Target: Acylphosphatase-like domain-containing protein, from Drosophilinae.

Target sequence: MSQELVPYPEPEKIFLIAYEMRVPEGSSAGSLLPLVTLKAEQLKVRGYITQTHCGRKVGGELEGSEVDLNQMVEWLMEKARPKVDDGSSNQKMAEVRFSPRKVQSGAKYDDFFYC

Starting binder sequence: SSRAARDLVKALMGQVSTLAQTIRLNEGKLSLKQVKEILDAMASIIKKAEKIAAAIPDPKFKKEAQKEVKAYKPVLEFHQRPFKESQ

This is the structural model for those sequences.
Amino acid sequence: MSQELVPYPEPEKIFLIAYEMRVPEGSSAGSLLPLVTLKAEQLKVRGYITQTHCGRKVGGELEGSEVDLNQMVEWLMEKARPKVDDGSSNQKMAEVRFSPRKVQSGAKYDDFFYC
Amino acid sequence: SSRAARDLVKALMGQVSTLAQTIRLNEGKLSLKQVKEILDAMASIIKKAEKIAAAIPDPKFKKEAQKEVKAYKPVLEFHQRPFKESQ
């Protein structure tokens, strides 16, 4: 029984997350789509963002390495919630929800796009 | 040819993207019936693209075309979710 040599590290795992963001009534999420797209491109996150017909929800999927997705999720949560810890009660709330992460056998997306 | 068929699939997904953008750019101006018609058109185009992709003989171009369709099916499903939950 011979030893097997593994001269290279294992390929980096690819994860997929679904997400939804809800915006307050009277606000448009339309300008958010290019902003999220730009950030995803900066973080090498693939996927998409789209807006429902009512304009209350935007969302899609995020795909990438664990590190890149952690950064993207952190940014989305920060974008959705102002970081004021002094008890300001009149802060507007935006809700962001994420699915559990799924390991991918190969990349589903080549880029990040919005529509 | 296989390349031409792959390129057609990409063009069809471009039309799906345009229809999704139409919903966004006309927020508040479309009736529920009109939105339903747009979603049905997107579904029809995706089904057509799936058939074209599956029939591509060259495995490289077939894989590329099928990947393109897989990228856009979730977009349609995301838009359809509120309709399936209401009623």

All structures and outcomes described here were computed by a predictive model, not measured, and real binding may differ.

## Step 1: E27P

With E27P, the binder was predicted to bind worse than the starting design. E27, in the loop after the binder's first helix, had hydrogen-bonded to target Q51 and rested against C54 and G55. Proline cannot make that side-chain bond and may also have constrained the loop, but the variant could not be placed reliably on the target.

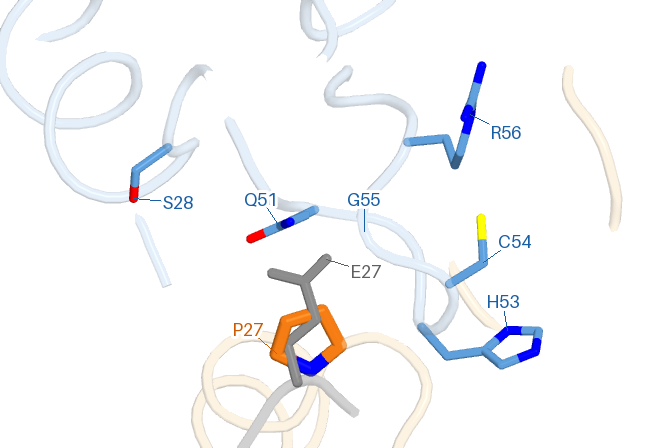
E27P near target Q51, C54 and G55, with the old side chain in gray, the new one in orange and target residues in blue. These views use one predicted model apiece and draw its polar contacts as dashes; some don't hold up in repeat predictions, and the text doesn't count them.

## Step 2: S17H

Predicted affinity rose sharply with S17H, which became the running best. The serine, in binder helix 1, had only grazed target C115. Histidine lay against C115 and hydrogen-bonded to the backbone of target Y114, probably because its longer side chain carried a polar ring across a gap that serine could not span.

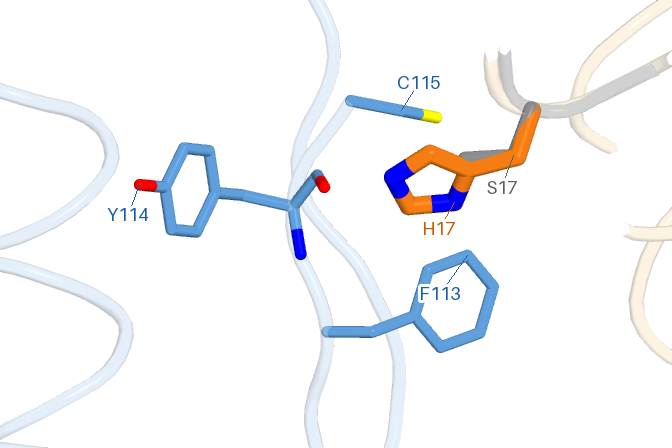
S17H beside target F113, Y114 and C115.

## Step 3: E27S

E27S made a much poorer predicted binder than the running best. Serine is polar, but it was probably too short to replace the glutamate's hydrogen bond to target Q51 or its contact with G55. The modelled complex was too uncertain to confirm this.

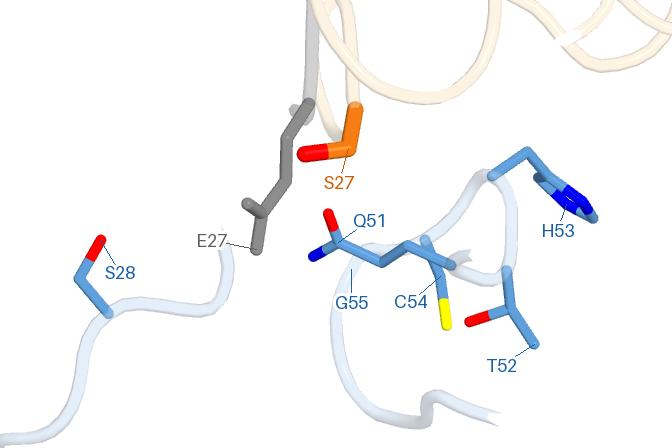
E27S with target S28 and the stretch from Q51 to G55.

## Step 4: A20L and E85D

When A20L and E85D were made together, predicted affinity fell steeply. A20 in binder helix 1 had sat against target C115, and E85 in helix 3 had formed a salt bridge with target K57. Leucine may have crowded the first site, or the shorter aspartate may have fallen short at the second. No dependable arrangement emerged, and the two effects could not be separated.

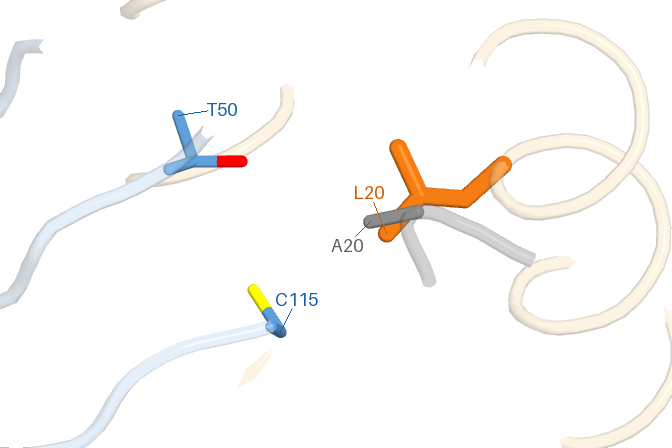
A20L near target T50 and C115.

## Step 5: K67D

The K67D variant was predicted to bind far worse. K67, in binder helix 3, had engaged a target loop by hydrogen-bonding to the A107 backbone, lying along K108 and forming a salt bridge with D110. Aspartate kept no stable contact, and binder P82 also lost touch with target T52. A short, negative side chain was probably a poor match for the acidic D110.

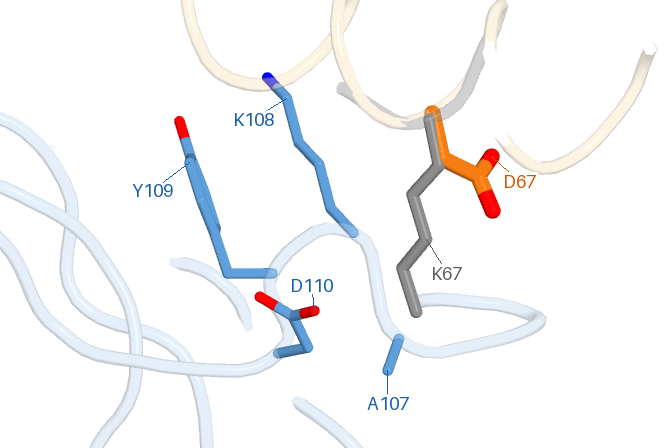
K67D beside the target loop from A107 to D110.

## Step 6: L32S and K67Y

Combining L32S with K67Y lowered predicted affinity. Serine gave up the faint contact that L32, in binder helix 2, had made with target H53. Tyrosine lay against target K108, Y109 and D110 and hydrogen-bonded to the D110 backbone, but lacked the lysine's salt bridge and bond to A107. Binder G28 and L30 picked up contacts with target H53. The missing charge may have outweighed these gains, although neither replacement was tried alone.

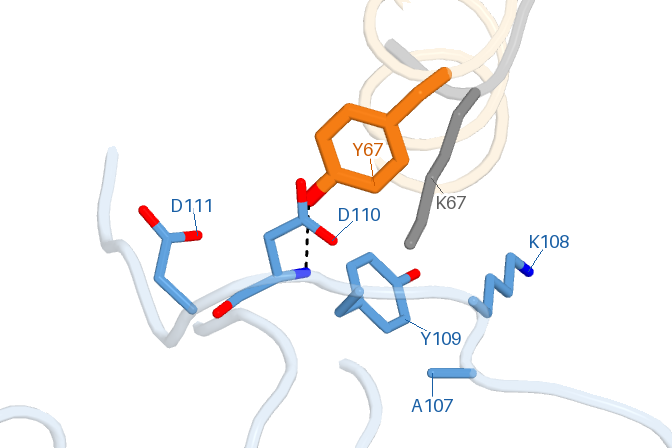
K67Y with target residues A107 to D111.

## Step 7: E27L and F78V

The pair E27L and F78V gave a far poorer predicted binder. F78, in binder helix 3, had covered target E20, T50, T52, V58 and G59, a patch made mostly of strands. Valine was probably too small to cover it, and leucine could not reproduce the bond from binder E27 to target Q51. The variant's position on the target was uncertain, and either replacement could have been responsible.

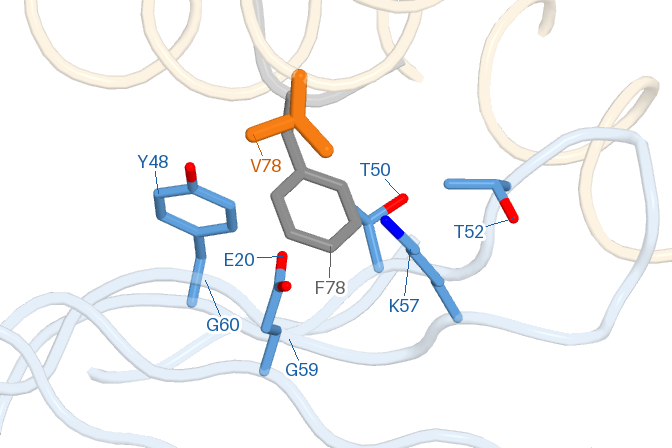
F78V, with the variant laid onto the earlier design's pose, near target E20, T50, T52 and G59.

## Step 8: K70G and F83W

With K70G and F83W, both in helix 3, the design was predicted to bind better and became the running best. Binder F83 had touched target H53, whereas tryptophan lay against target E20, M21, R22, K57, E95 and R97. Glycine kept little of the lysine's contact with target K108.

Binder V75 gained contact with target T50, and binder F78 with target K57, including a backbone hydrogen bond. Binder P82 left target T52, and binder E85 lost its salt bridge. The broad indole ring plausibly helped, but its effect was not isolated.

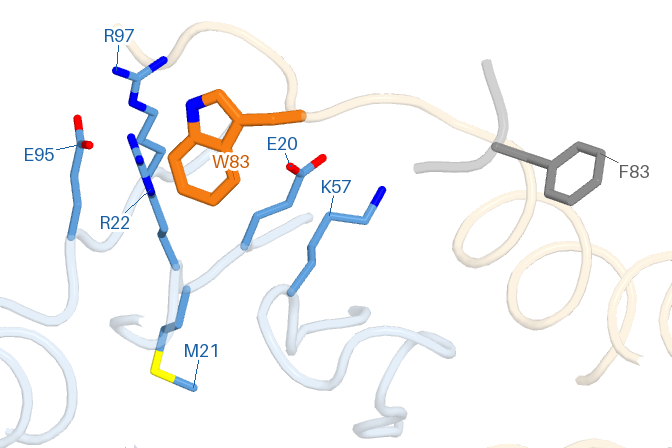
F83W, with the old binder laid onto the new pose, among target E20, M21, R22, K57, E95 and R97.

## Step 9: Q21I and K67W

Predicted affinity fell with Q21I and K67W. Position 21 in binder helix 1 touched target C115 with either side chain. Tryptophan lay against target A107, K108 and Y109 and hydrogen-bonded to the K108 backbone, but offered no salt bridge to D110. Binder K84 also lost a backbone hydrogen bond to target R97. As with tyrosine, an aromatic ring seemed not to make up for the charge, though Q21I may have contributed.

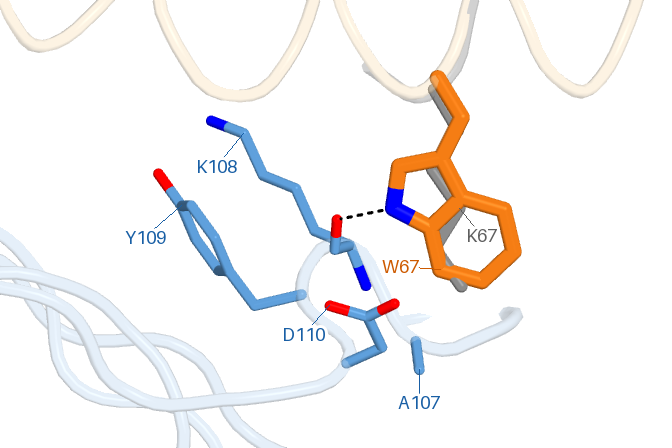
K67W beside target A107, K108, Y109 and D110.

## Step 10: E27P and W83F

The design carrying E27P and W83F was predicted to bind much worse. Proline lost the hydrogen bond to target Q51, phenylalanine lost the tryptophan's broad patch, and both only brushed target H53. Binder V75 and F78 also shed contacts, which a new bond from binder R24 to the target C115 backbone apparently did not offset. E27P had already been unfavorable alone, so the cost of W83F was unclear.

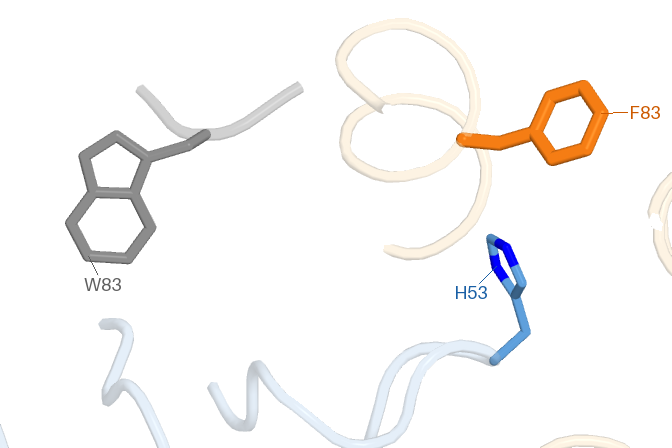
W83F near target H53, with the old binder laid onto the new pose.

## Step 11: E27W and P82G

Together, E27W and P82G produced a far better predicted binder, and both were carried into the running best. Tryptophan lay against target C54 and G55 without bonding to Q51, so that bond was dispensable here. In helix 3, glycine traded the proline's faint contacts with target E20 and K57 for faint ones with T52 and H53.

Binder G28 gained a backbone-to-backbone hydrogen bond with target H53, and binder R24 settled against target C115 and bonded to its backbone, while binder V75 and F78 lost some contacts. A large ring against the target loop, a more flexible helix 3, or both may have improved the fit.

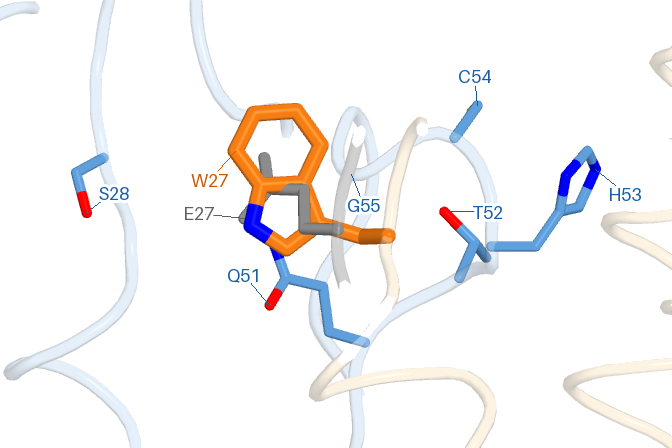
E27W near target Q51, H53, C54 and G55.

## Step 12: A20L and Y72Q

A20L with Y72Q caused a large fall in predicted affinity. Leucine still touched target C115, but glutamine in helix 3 kept little of the tyrosine's contact with target F113. Binder H17, Q21 and R24 lost interactions with target Y114, C115 and L33 respectively, although binder W83 gained one with target H53. Leucine may have wedged helix 1 away, and the loss of aromatic packing may also have mattered.

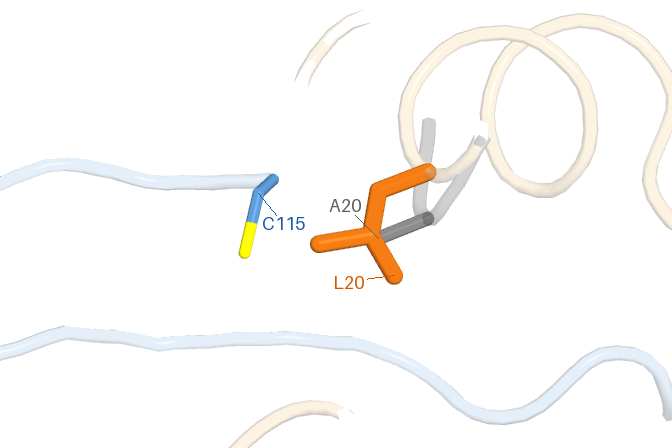
A20L next to target C115.

## Step 13: F78Y

Predicted affinity was essentially unchanged by F78Y, and the running best kept phenylalanine. Tyrosine stayed on target T50, T52 and G59, left V58, and added hydrogen bonds to target E20 and the G59 backbone. Binder G82 also gained a backbone bond to target H53. The new bonds may only have repaid the cost of taking a hydroxyl out of water.

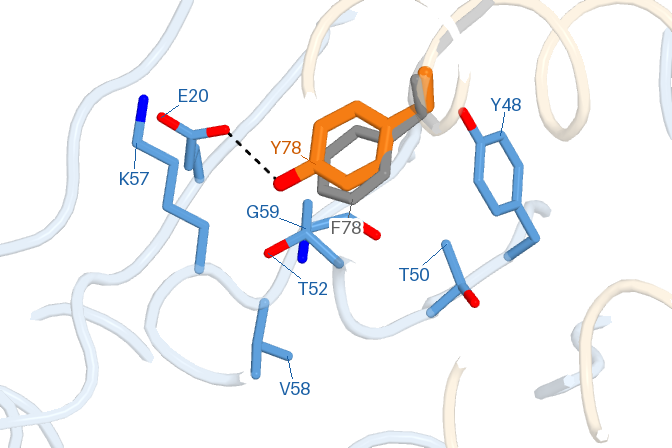
F78Y among target E20, T50, T52, V58 and G59.

## Step 14: H79S

H79S yielded a poorer predicted binder. The histidine, in binder helix 3, had both rested on target T50 and hydrogen-bonded to it. Serine made no lasting contact, which suggested that a polar group here also needed enough reach.

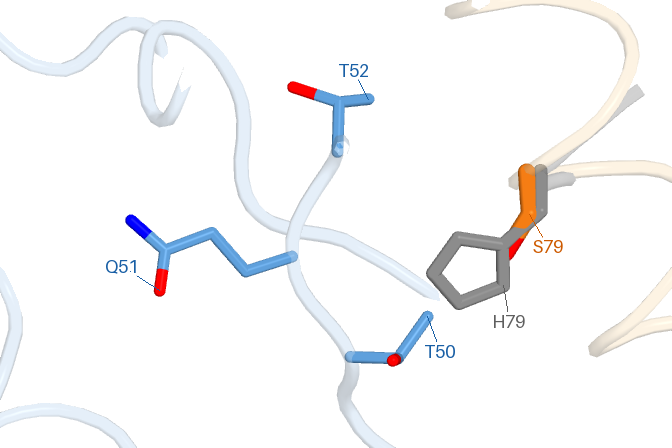
H79S near target T50, Q51 and T52.

## Step 15: G28W and F78M

After G28W and F78M, the binder was predicted to bind far worse. It shifted on the target, and neither new residue held a stable contact. The bond from binder G28 to the target H53 backbone disappeared, as did the packing of binder F78 and contacts from binder H17, I23 and R24. The loop may have needed glycine's small size, or the target strands a flat ring.

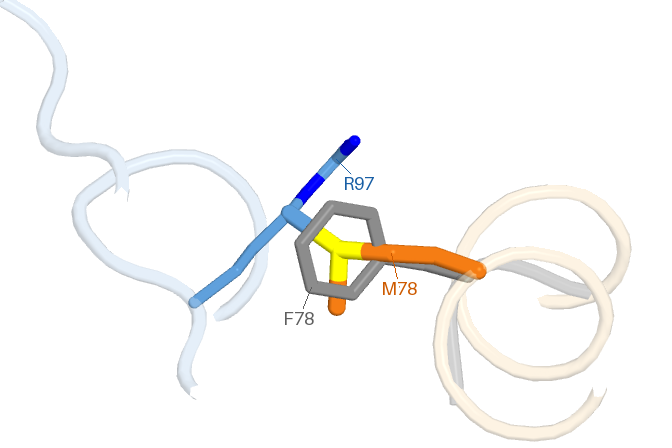
F78M with target R97, the old binder laid onto the new pose.

## Step 16: H17D and S86Y

Predicted affinity dropped sharply with H17D and S86Y. Aspartate lost the bond to the target Y114 backbone and only skimmed F113 to C115. In helix 3, tyrosine exchanged the serine's hydrogen bond to target H53 for packing against H53 and C54. Charged aspartate cannot donate a hydrogen bond as histidine can, which may explain part of the shared result.

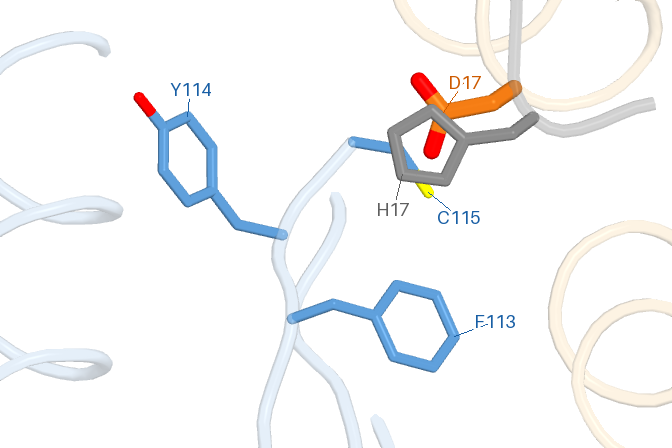
H17D beside target F113, Y114 and C115.

## Step 17: H17L

On its own, H17L was predicted to bind worse. Leucine lay against target F113 and C115 but could not hydrogen-bond to the Y114 backbone. Since serine and aspartate had also lacked that bond, histidine's advantage probably came from combining it with packing.

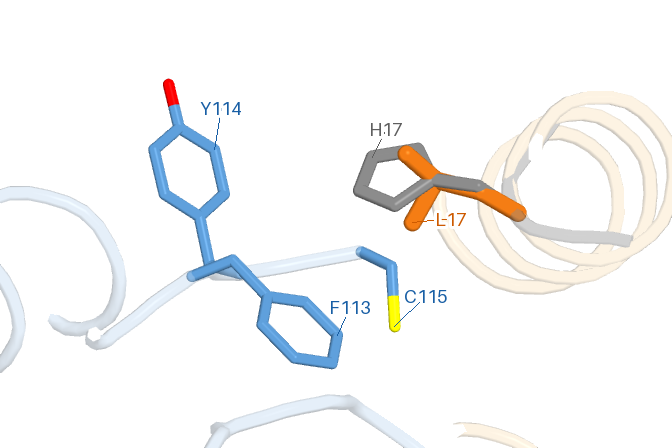
H17L near target F113, Y114 and C115.

## Step 18: G70D

G70D left predicted affinity about level and was not kept. Both residues only grazed target K108, so the added negative charge found no salt bridge. A new contact between binder H17 and target F113 brought no evident benefit.

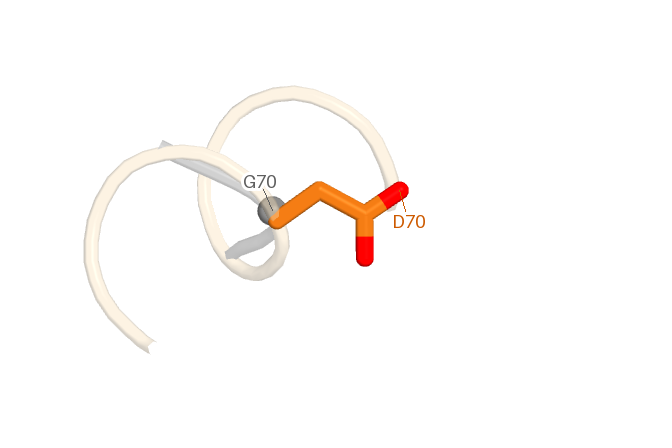
G70D, with no target residue close enough to be drawn.

## Step 19: I23V

The I23V variant was predicted to bind about as well as the running best, which kept isoleucine. Either side chain reached from helix 1 to target H53, so isoleucine's extra carbon appeared to add little.

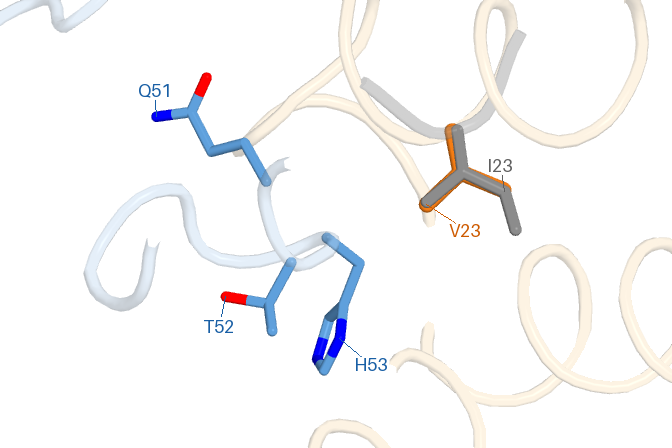
I23V near target Q51, T52 and H53.

## The overall best design

The best design came from step 11 and carried S17H, E27W, K70G, P82G and F83W. It was predicted to bind far better than the start, and its interface was modelled with confidence.

Final binder sequence: SSRAARDLVKALMGQVHTLAQTIRLNWGKLSLKQVKEILDAMASIIKKAEKIAAAIPDPKFKKEAQKEVGAYKPVLEFHQRGWKESQ

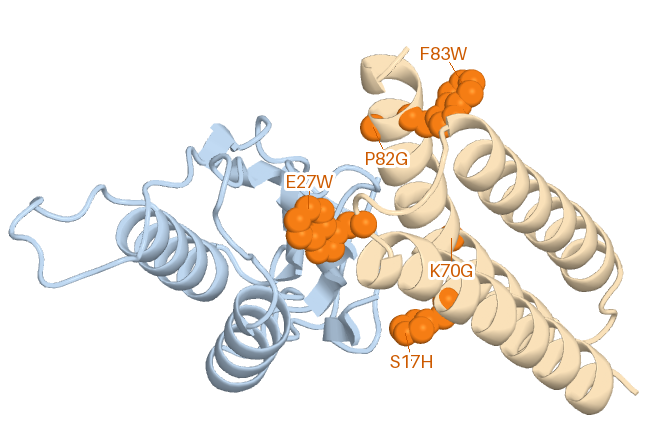
The whole final complex, with the target in pale blue, the binder in pale orange and side chains that differ from the start as orange spheres.

## What this target wanted from a binder

Around target F113 to C115, the predictions favored histidine at binder position 17, the only gain traced to a single replacement, with binder R24 also making contact. Paired replacements suggested keeping binder position 20 small and 72 aromatic. Against target H53 to G55, the favored binder loop had tryptophan at 27 and glycine at 28. Along helix 3, the predictions favored lysine at 67 for target D110, phenylalanine or tyrosine at 78 over the target strands, and histidine at 79 for target T50. Binder W27, G70, G82 and W83 all arrived in pairs, so their separate contributions remained unknown, and W83 was not among the final design's main contacts.

The predictions argued against proline or serine at binder position 27, aspartate at 67, leucine at 17 and serine at 79. On the weaker evidence of pairs, they also disfavored aspartate at 17, bulk at 20 or 28, aromatic rings at 67 and loss of the ring at 72 or 78.